The target was acylphosphatase from Thermoplasma acidophilum.

Target sequence: MWIDIGDAFLALHNADHKTISHGDLLCPIMLVTKRVLFYGRVQGINFRSNTLSKALELNVKGWVMNRIDGSVEAYFSGELCDVMSLINYCVSDMPYAVVKRYDVYDIPYMEFPDFRIKR

Starting binder sequence: MSAFARIFERLSEKLGGVSLVTFIELLYQVKRESKDMRELFERVARLNEEQREEFAELLVELYYLYKVKGRMLHEEREEILRKVEAIFKAAENQ

All structures and binding outcomes described here were computed, and none was measured.

Round 1 made the swap Leu73Glu in the starting binder, and predicted binding was essentially unchanged. This loop residue lay against the target's Arg101 both as leucine and as glutamate, and the new acid formed no salt bridge with it. Elsewhere, binder Tyr28 gained a hydrogen bond to target Asp24, to no evident benefit. The starting design remained the running best.

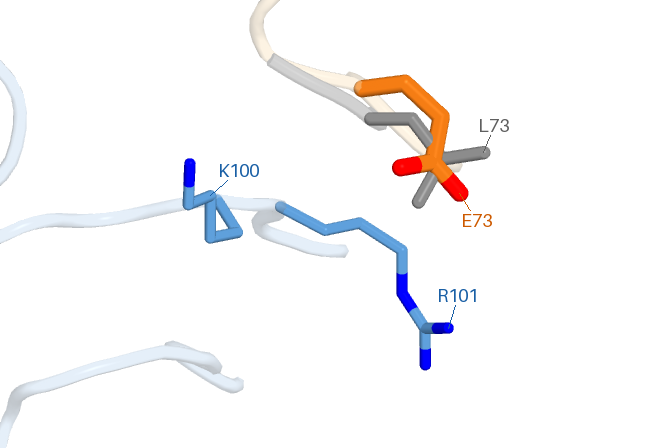
Leu73Glu beside target Lys100 and Arg101, with the old side chain in gray, the new one in orange and target residues in blue. These views use one predicted model apiece and draw its polar contacts as dashes; some don't hold up in repeat predictions, and the text doesn't count them.

Round 2 tried His74Ile, which improved predicted binding. In the binder's fifth helix, histidine had touched only target Lys100, to which it also made a backbone hydrogen bond. Isoleucine kept both interactions and reached target Val99 and Tyr102 as well. A branched hydrocarbon probably suited this partly nonpolar strand surface better than a polar ring. Binder Tyr28 again bonded to target Asp24, while a backbone hydrogen bond from binder Gly70 to target Val104 was lost. The swap was carried forward.

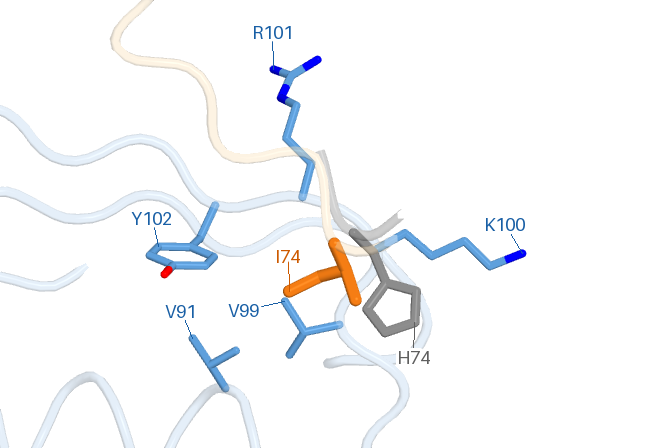
His74Ile with target Val91, Val99, Lys100, Arg101 and Tyr102.

Glu25Arg, in round 3, was predicted to destabilize the complex severely. From the binder's second helix, Glu25 had formed a salt bridge with target Lys34 and rested against Leu80 and Met84, although it also sat near the acidic Asp106. With arginine, no reliable binding arrangement emerged, so there were no new contacts to compare. Replacing the salt bridge with a bulkier, positive group facing Lys34 was a plausible cause. The swap was dropped.

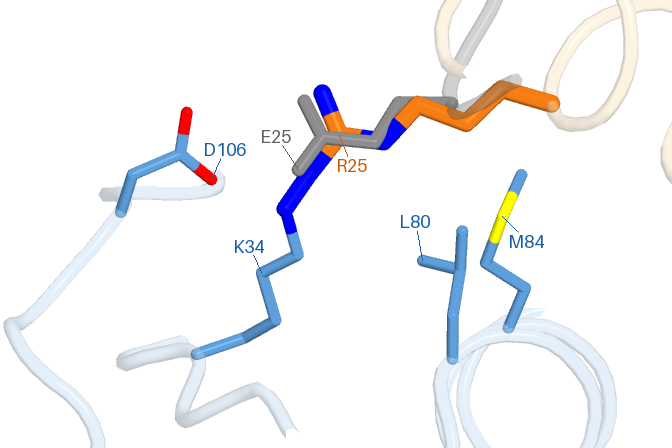
Glu25Arg with target Lys34, Leu80, Met84 and Asp106.

Round 4 combined Ile24Phe + Met72Arg, and predicted binding was greatly reduced. Ile24, in the binder's second helix, had touched target Pro28 and Leu80, whereas phenylalanine touched only Pro28. In the binder's loop, Arg72 retained methionine's packing and backbone hydrogen bond with target Tyr102 and added a salt bridge to Asp103. However, the binder shifted on the target, losing hydrogen bonds from its Tyr28 to target Asn88 and from its Gln29 to target Tyr102. New contacts elsewhere evidently did not compensate. Neither swap could be blamed alone, and both were discarded.

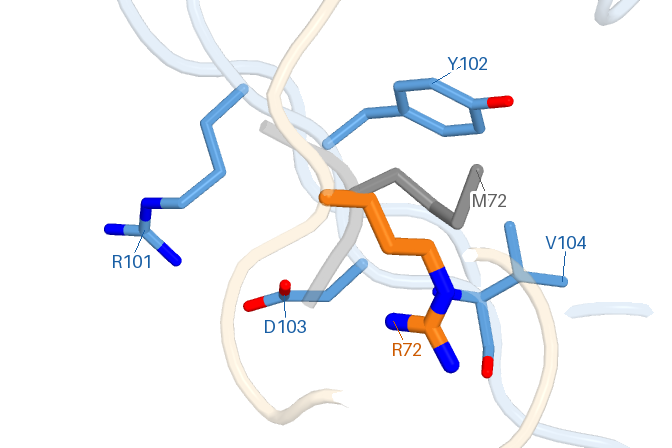
Met72Arg with target Arg101, Tyr102, Asp103 and Val104.

With Met37Leu + Leu73Glu in round 5, predicted binding improved. Met37, in the binder's third helix, had lain against target Asp24 and made a backbone hydrogen bond to it. Leucine instead met Leu26 in the same target loop, a nonpolar partner for a nonpolar side chain. Position 73 stayed against target Arg101. Since Leu73Glu alone had been neutral, Met37Leu was the likelier source of the gain, though it was not tested separately. Both swaps entered the running best.

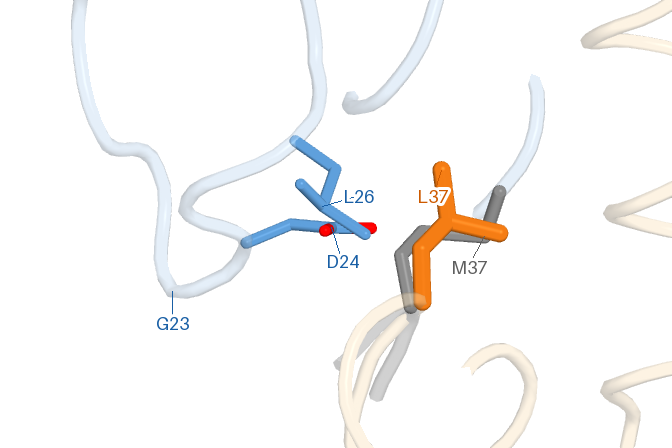
Met37Leu with target Gly23, Asp24 and Leu26.

Round 6 introduced Val21Glu, which was predicted to stabilize the complex. Valine, in the binder's second helix, had made only nonpolar contacts, with target Met30 and Leu80. The longer glutamate still touched Leu80 and reached Lys34 to form a salt bridge. That pairing seemed to outweigh the like charges now close together, binder Glu21 near target Asp106 and binder Asp36 near target Asp24. Glu21 was kept.

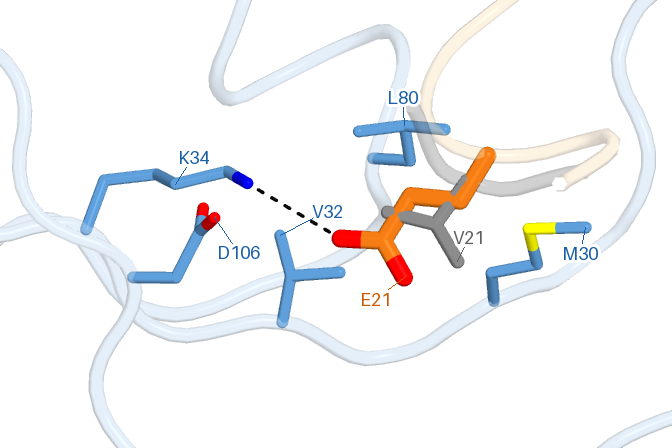
Val21Glu with target Met30, Val32, Lys34, Leu80 and Asp106.

In round 7, Gln29Tyr sharply reduced predicted binding. The glutamine, in the binder's second helix, had hydrogen-bonded to target Tyr102. Tyrosine gave up that bond and lay against Met84 and Tyr102. Those contacts alone did not explain so large a drop, but a big, rigid ring may have been hard to accommodate there. The running best kept Gln29.

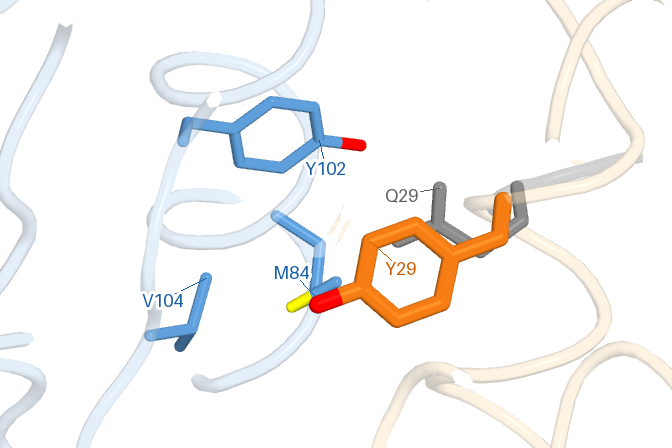
Gln29Tyr with target Met84, Tyr102 and Val104.

Round 8 made the swap Ile74His, and predicted binding was reduced. The restored histidine held on to target Lys100 through packing and the backbone hydrogen bond, but lacked isoleucine's contacts with Val99 and Tyr102. This mirrored round 2 in a different background and supported the idea that nonpolar coverage of the strand mattered. Ile74 stayed.

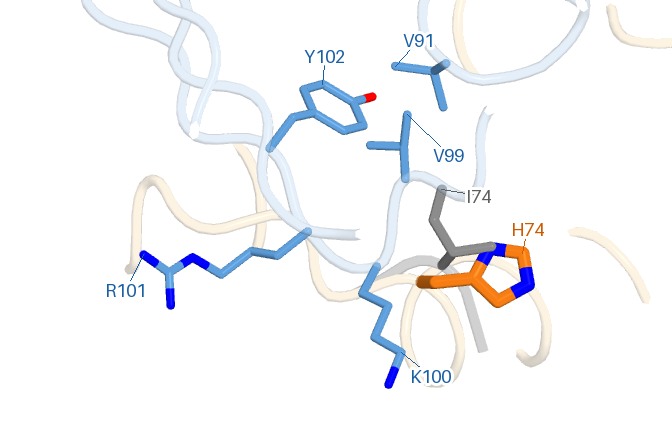
Ile74His with target Val91, Val99, Lys100, Arg101 and Tyr102.

Glu21His followed in round 9 and was predicted to destabilize the complex. Histidine still touched target Leu80 but made no salt bridge with Lys34, and neighboring binder Leu20 lost contact with target Ile5 and Met30. A mostly uncharged ring was probably a poor substitute for a flexible, charged side chain here, even though it removed the repulsion from target Asp106. The swap was not kept.

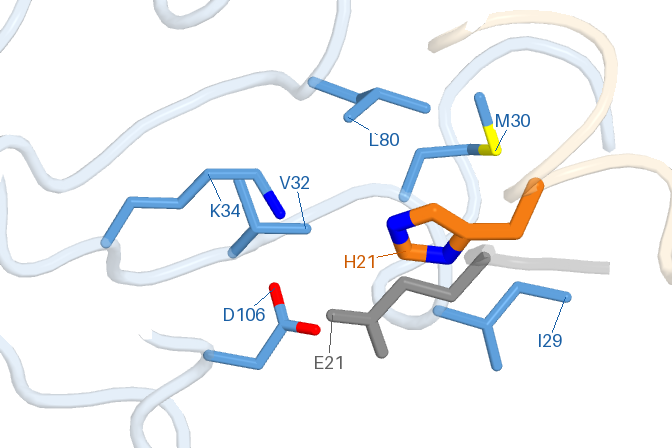
Glu21His with target Met30, Val32, Lys34, Leu80 and Asp106.

Round 10 paired Ile24Met + Asp36Trp, which reduced predicted binding. Methionine touched the same target residues as isoleucine, Pro28 and Leu80. In a binder loop, tryptophan removed the like-charge pairing of Asp36 with target Asp24, but only grazed that residue and target Ile20, so its large ring found little to bury against. The contacts did not clearly account for the loss or assign it to one swap. The running best stood.

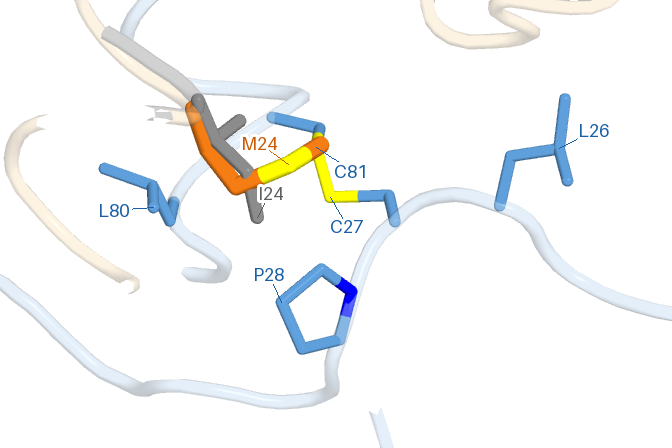
Ile24Met with target Leu26, Pro28, Leu80 and Cys81.

For Ile24Phe + Tyr28Arg, in round 11, predicted binding was drastically reduced. The binder could no longer be placed on the target with confidence. Its Ile24 had covered target Pro28 and Leu80, while its Tyr28, a helical turn away, had covered Cys81 and Met84 and made a backbone hydrogen bond to Asn88. Putting a charge on that nonpolar surface could have been costly, but Ile24Phe had also been part of the large loss in round 4. Both swaps were set aside.

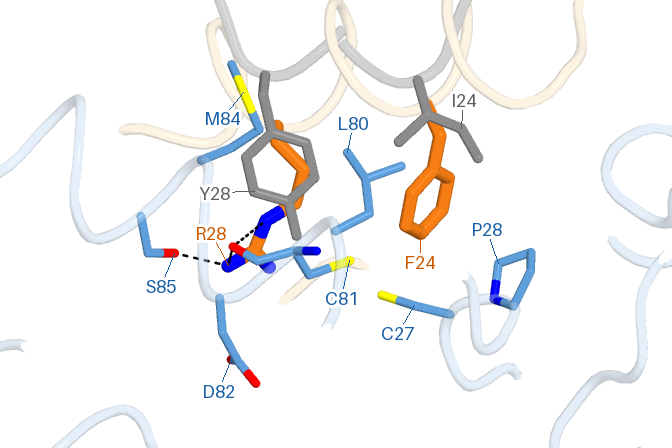
Ile24Phe + Tyr28Arg with target Pro28, Leu80, Cys81, Met84 and Ser85.

Round 12 tested Phe41Val and left predicted binding about where it was. Phenylalanine, in the binder's third helix, had rested on target Leu12. The smaller valine lost that contact and only brushed Leu26, suggesting that the ring contributed little to the interface. The running best retained Phe41.

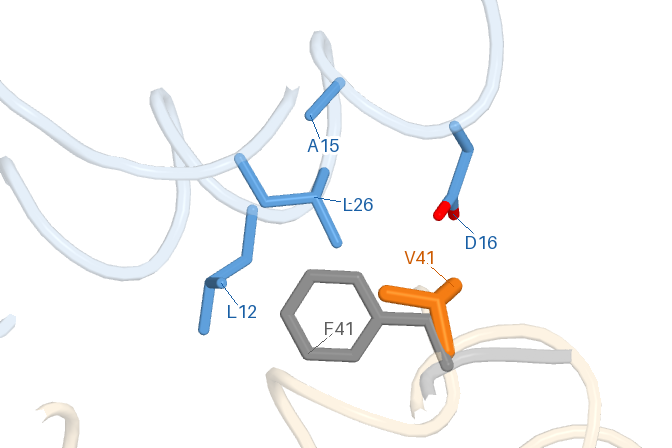
Phe41Val with target Leu12, Ala15, Asp16 and Leu26.

The round 13 pair, Glu25Leu + Arg38Tyr, was predicted to destabilize the complex strongly. Leu25 of the binder kept contact with target Met84 but lost Leu80 and the salt bridge to Lys34. In the binder's third helix, Tyr38 gave up arginine's salt bridge to target Asp24 and scarcely reached Leu26. Nonpolar contact thus did little to replace the charge pairs. The result agreed with round 3 on the value of Glu25, though the effects of the two swaps could not be separated. Neither was carried forward.

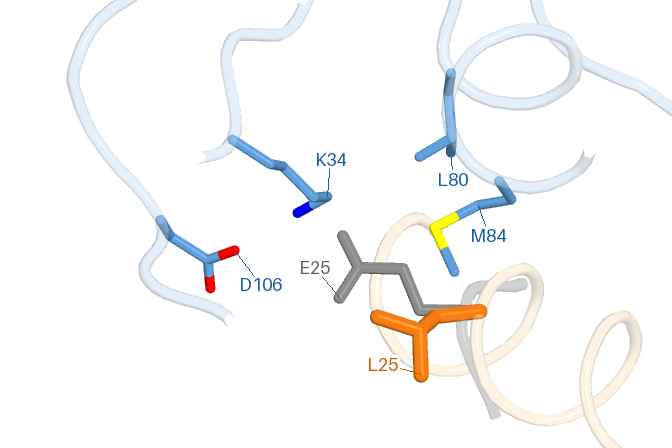
Glu25Leu with target Lys34, Leu80, Met84 and Asp106.

Predicted binding was effectively unchanged by Ile24Tyr in round 14. Tyrosine stayed on target Pro28 and traded Leu80 for Phe9, while binder Tyr28 and Arg77 gained packing against target Ser85 and Tyr102, respectively. Position 24 could therefore hold an aromatic ring and lose Leu80 without an apparent penalty. That cast more suspicion on the partner swaps in rounds 4 and 11, although phenylalanine itself was never tried alone. Ile24 remained in the running best.

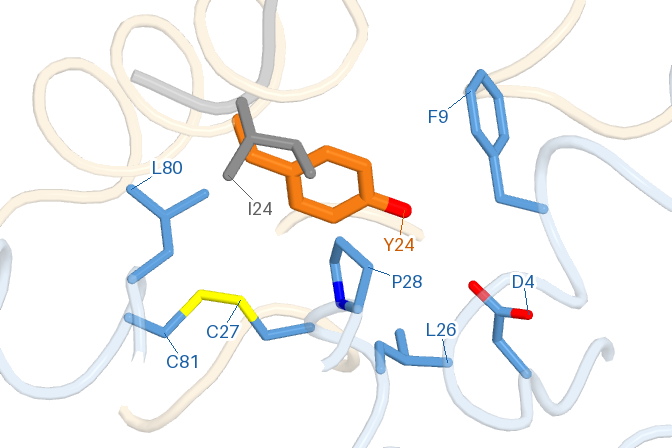
Ile24Tyr with target Phe9, Leu26, Pro28, Leu80 and Cys81.

Round 15 brought Gln29Ile + Arg71Gln, and predicted binding improved. Binder Ile29 lost the hydrogen bond to target Tyr102 and made only glancing contact with it and Met84. In the binder's loop, Arg71 had sat against the likewise positive target Arg101, whereas neutral glutamine lay against both Arg101 and Asp103 without that repulsion. Charge relief was a plausible explanation, but neither swap was isolated. The Gln29 hydrogen bond appeared dispensable, which pointed to ring bulk as the problem in round 7. Both swaps joined the running best.

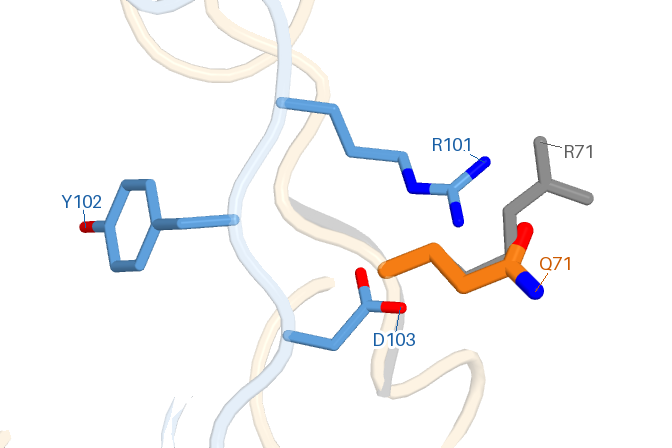
Arg71Gln with target Arg101, Tyr102 and Asp103.

In round 16, Glu21Lys made no appreciable difference to predicted binding. Glutamate had paired with target Lys34 while sitting near Asp106, and lysine did the reverse, pairing with Asp106 while sitting near Lys34. It also kept contact with target Met30 and exchanged Leu80 for Val32. With both charges on offer, the site seemed to accept a flexible side chain of either sign, whereas valine and histidine had formed no salt bridge. The running best kept Glu21.

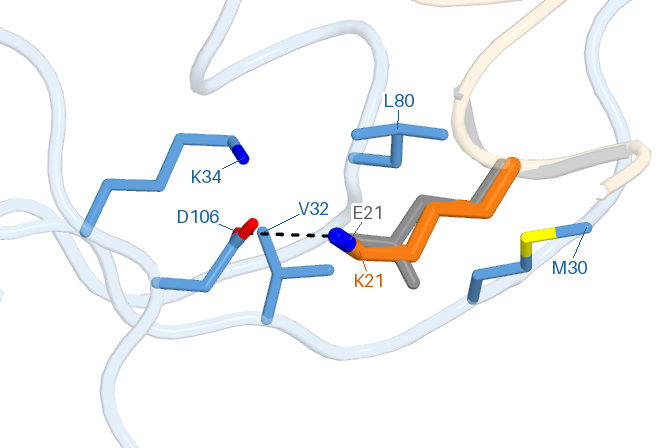
Glu21Lys with target Met30, Val32, Lys34, Leu80 and Asp106.

Round 17 tried Tyr28Phe + Met72His, and predicted binding was heavily reduced. Binder Phe28 preserved the contacts with target Cys81, Met84 and Asn88 but, lacking a hydroxyl, lost the hydrogen bond to Asp24. Binder His72 lost methionine's backbone hydrogen bond to target Tyr102 and only skimmed Arg101, Tyr102 and Asp103. Binder Tyr66 moved from target Val104 to Tyr102, and binder Glu25 left target Leu80. A loosened grip on the target strand may have mattered, as may the missing hydroxyl. Both swaps were rejected.

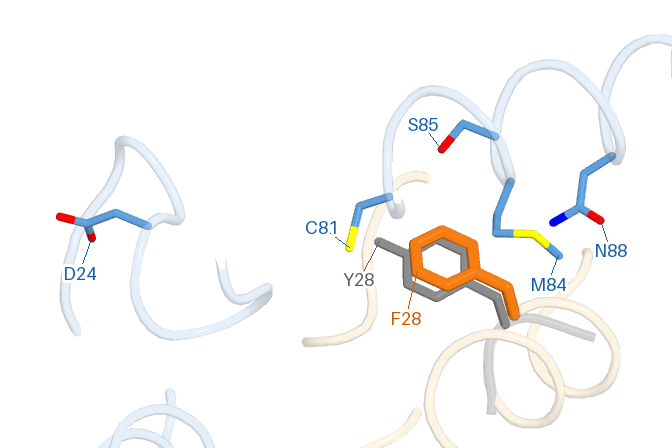
Tyr28Phe with target Asp24, Cys81, Met84, Ser85 and Asn88.

The best design overall came from round 15 and carried Val21Glu + Gln29Ile + Met37Leu + Arg71Gln + Leu73Glu + His74Ile. Its predicted binding was greatly improved over the start, and its interface was modelled with confidence.

Final binder sequence: MSAFARIFERLSEKLGGVSLETFIELLYIVKRESKDLRELFERVARLNEEQREEFAELLVELYYLYKVKGQMEIEEREEILRKVEAIFKAAENQ

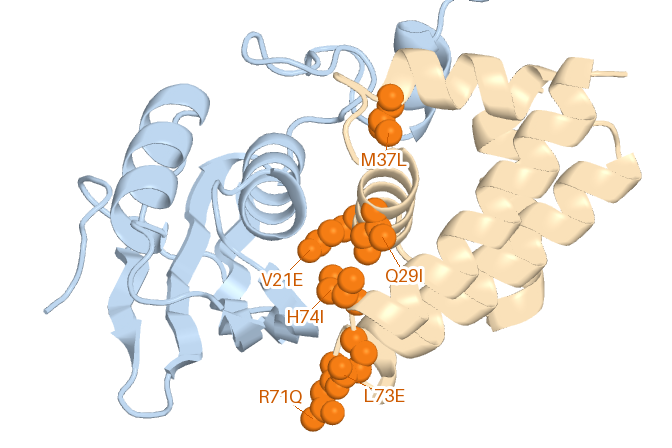
The whole final complex, with the target in pale blue, the binder in pale orange and the side chains that differ from the start as orange spheres.

On this target, the predictions favored a binder helix laid across the nonpolar surface of Pro28, Met30, Leu80, Cys81 and Met84, with charged side chains reaching Lys34. Binder position 25 did best as glutamate, while position 21 favored a flexible charged residue, either glutamate or lysine. Position 24 accepted isoleucine or tyrosine. Position 28 did best as tyrosine, with its ring on the target helix and its hydroxyl bonded to target Asp24, though it was only changed in pairs.

Along the target strand from Val99 to Val104, the predictions favored a branched nonpolar residue at binder position 74 and backbone hydrogen bonds from positions 72 and 74. Methionine at 72, neutral glutamine at 71, isoleucine at 29 and leucine at 37 against target Leu26 were also favored, on the weaker evidence of paired swaps. Binder positions 41 and 73 tolerated the changes tried. The clearest things to avoid, according to the predictions, were arginine at binder position 25, a bulky tyrosine at 29 and histidine at 21 or 74.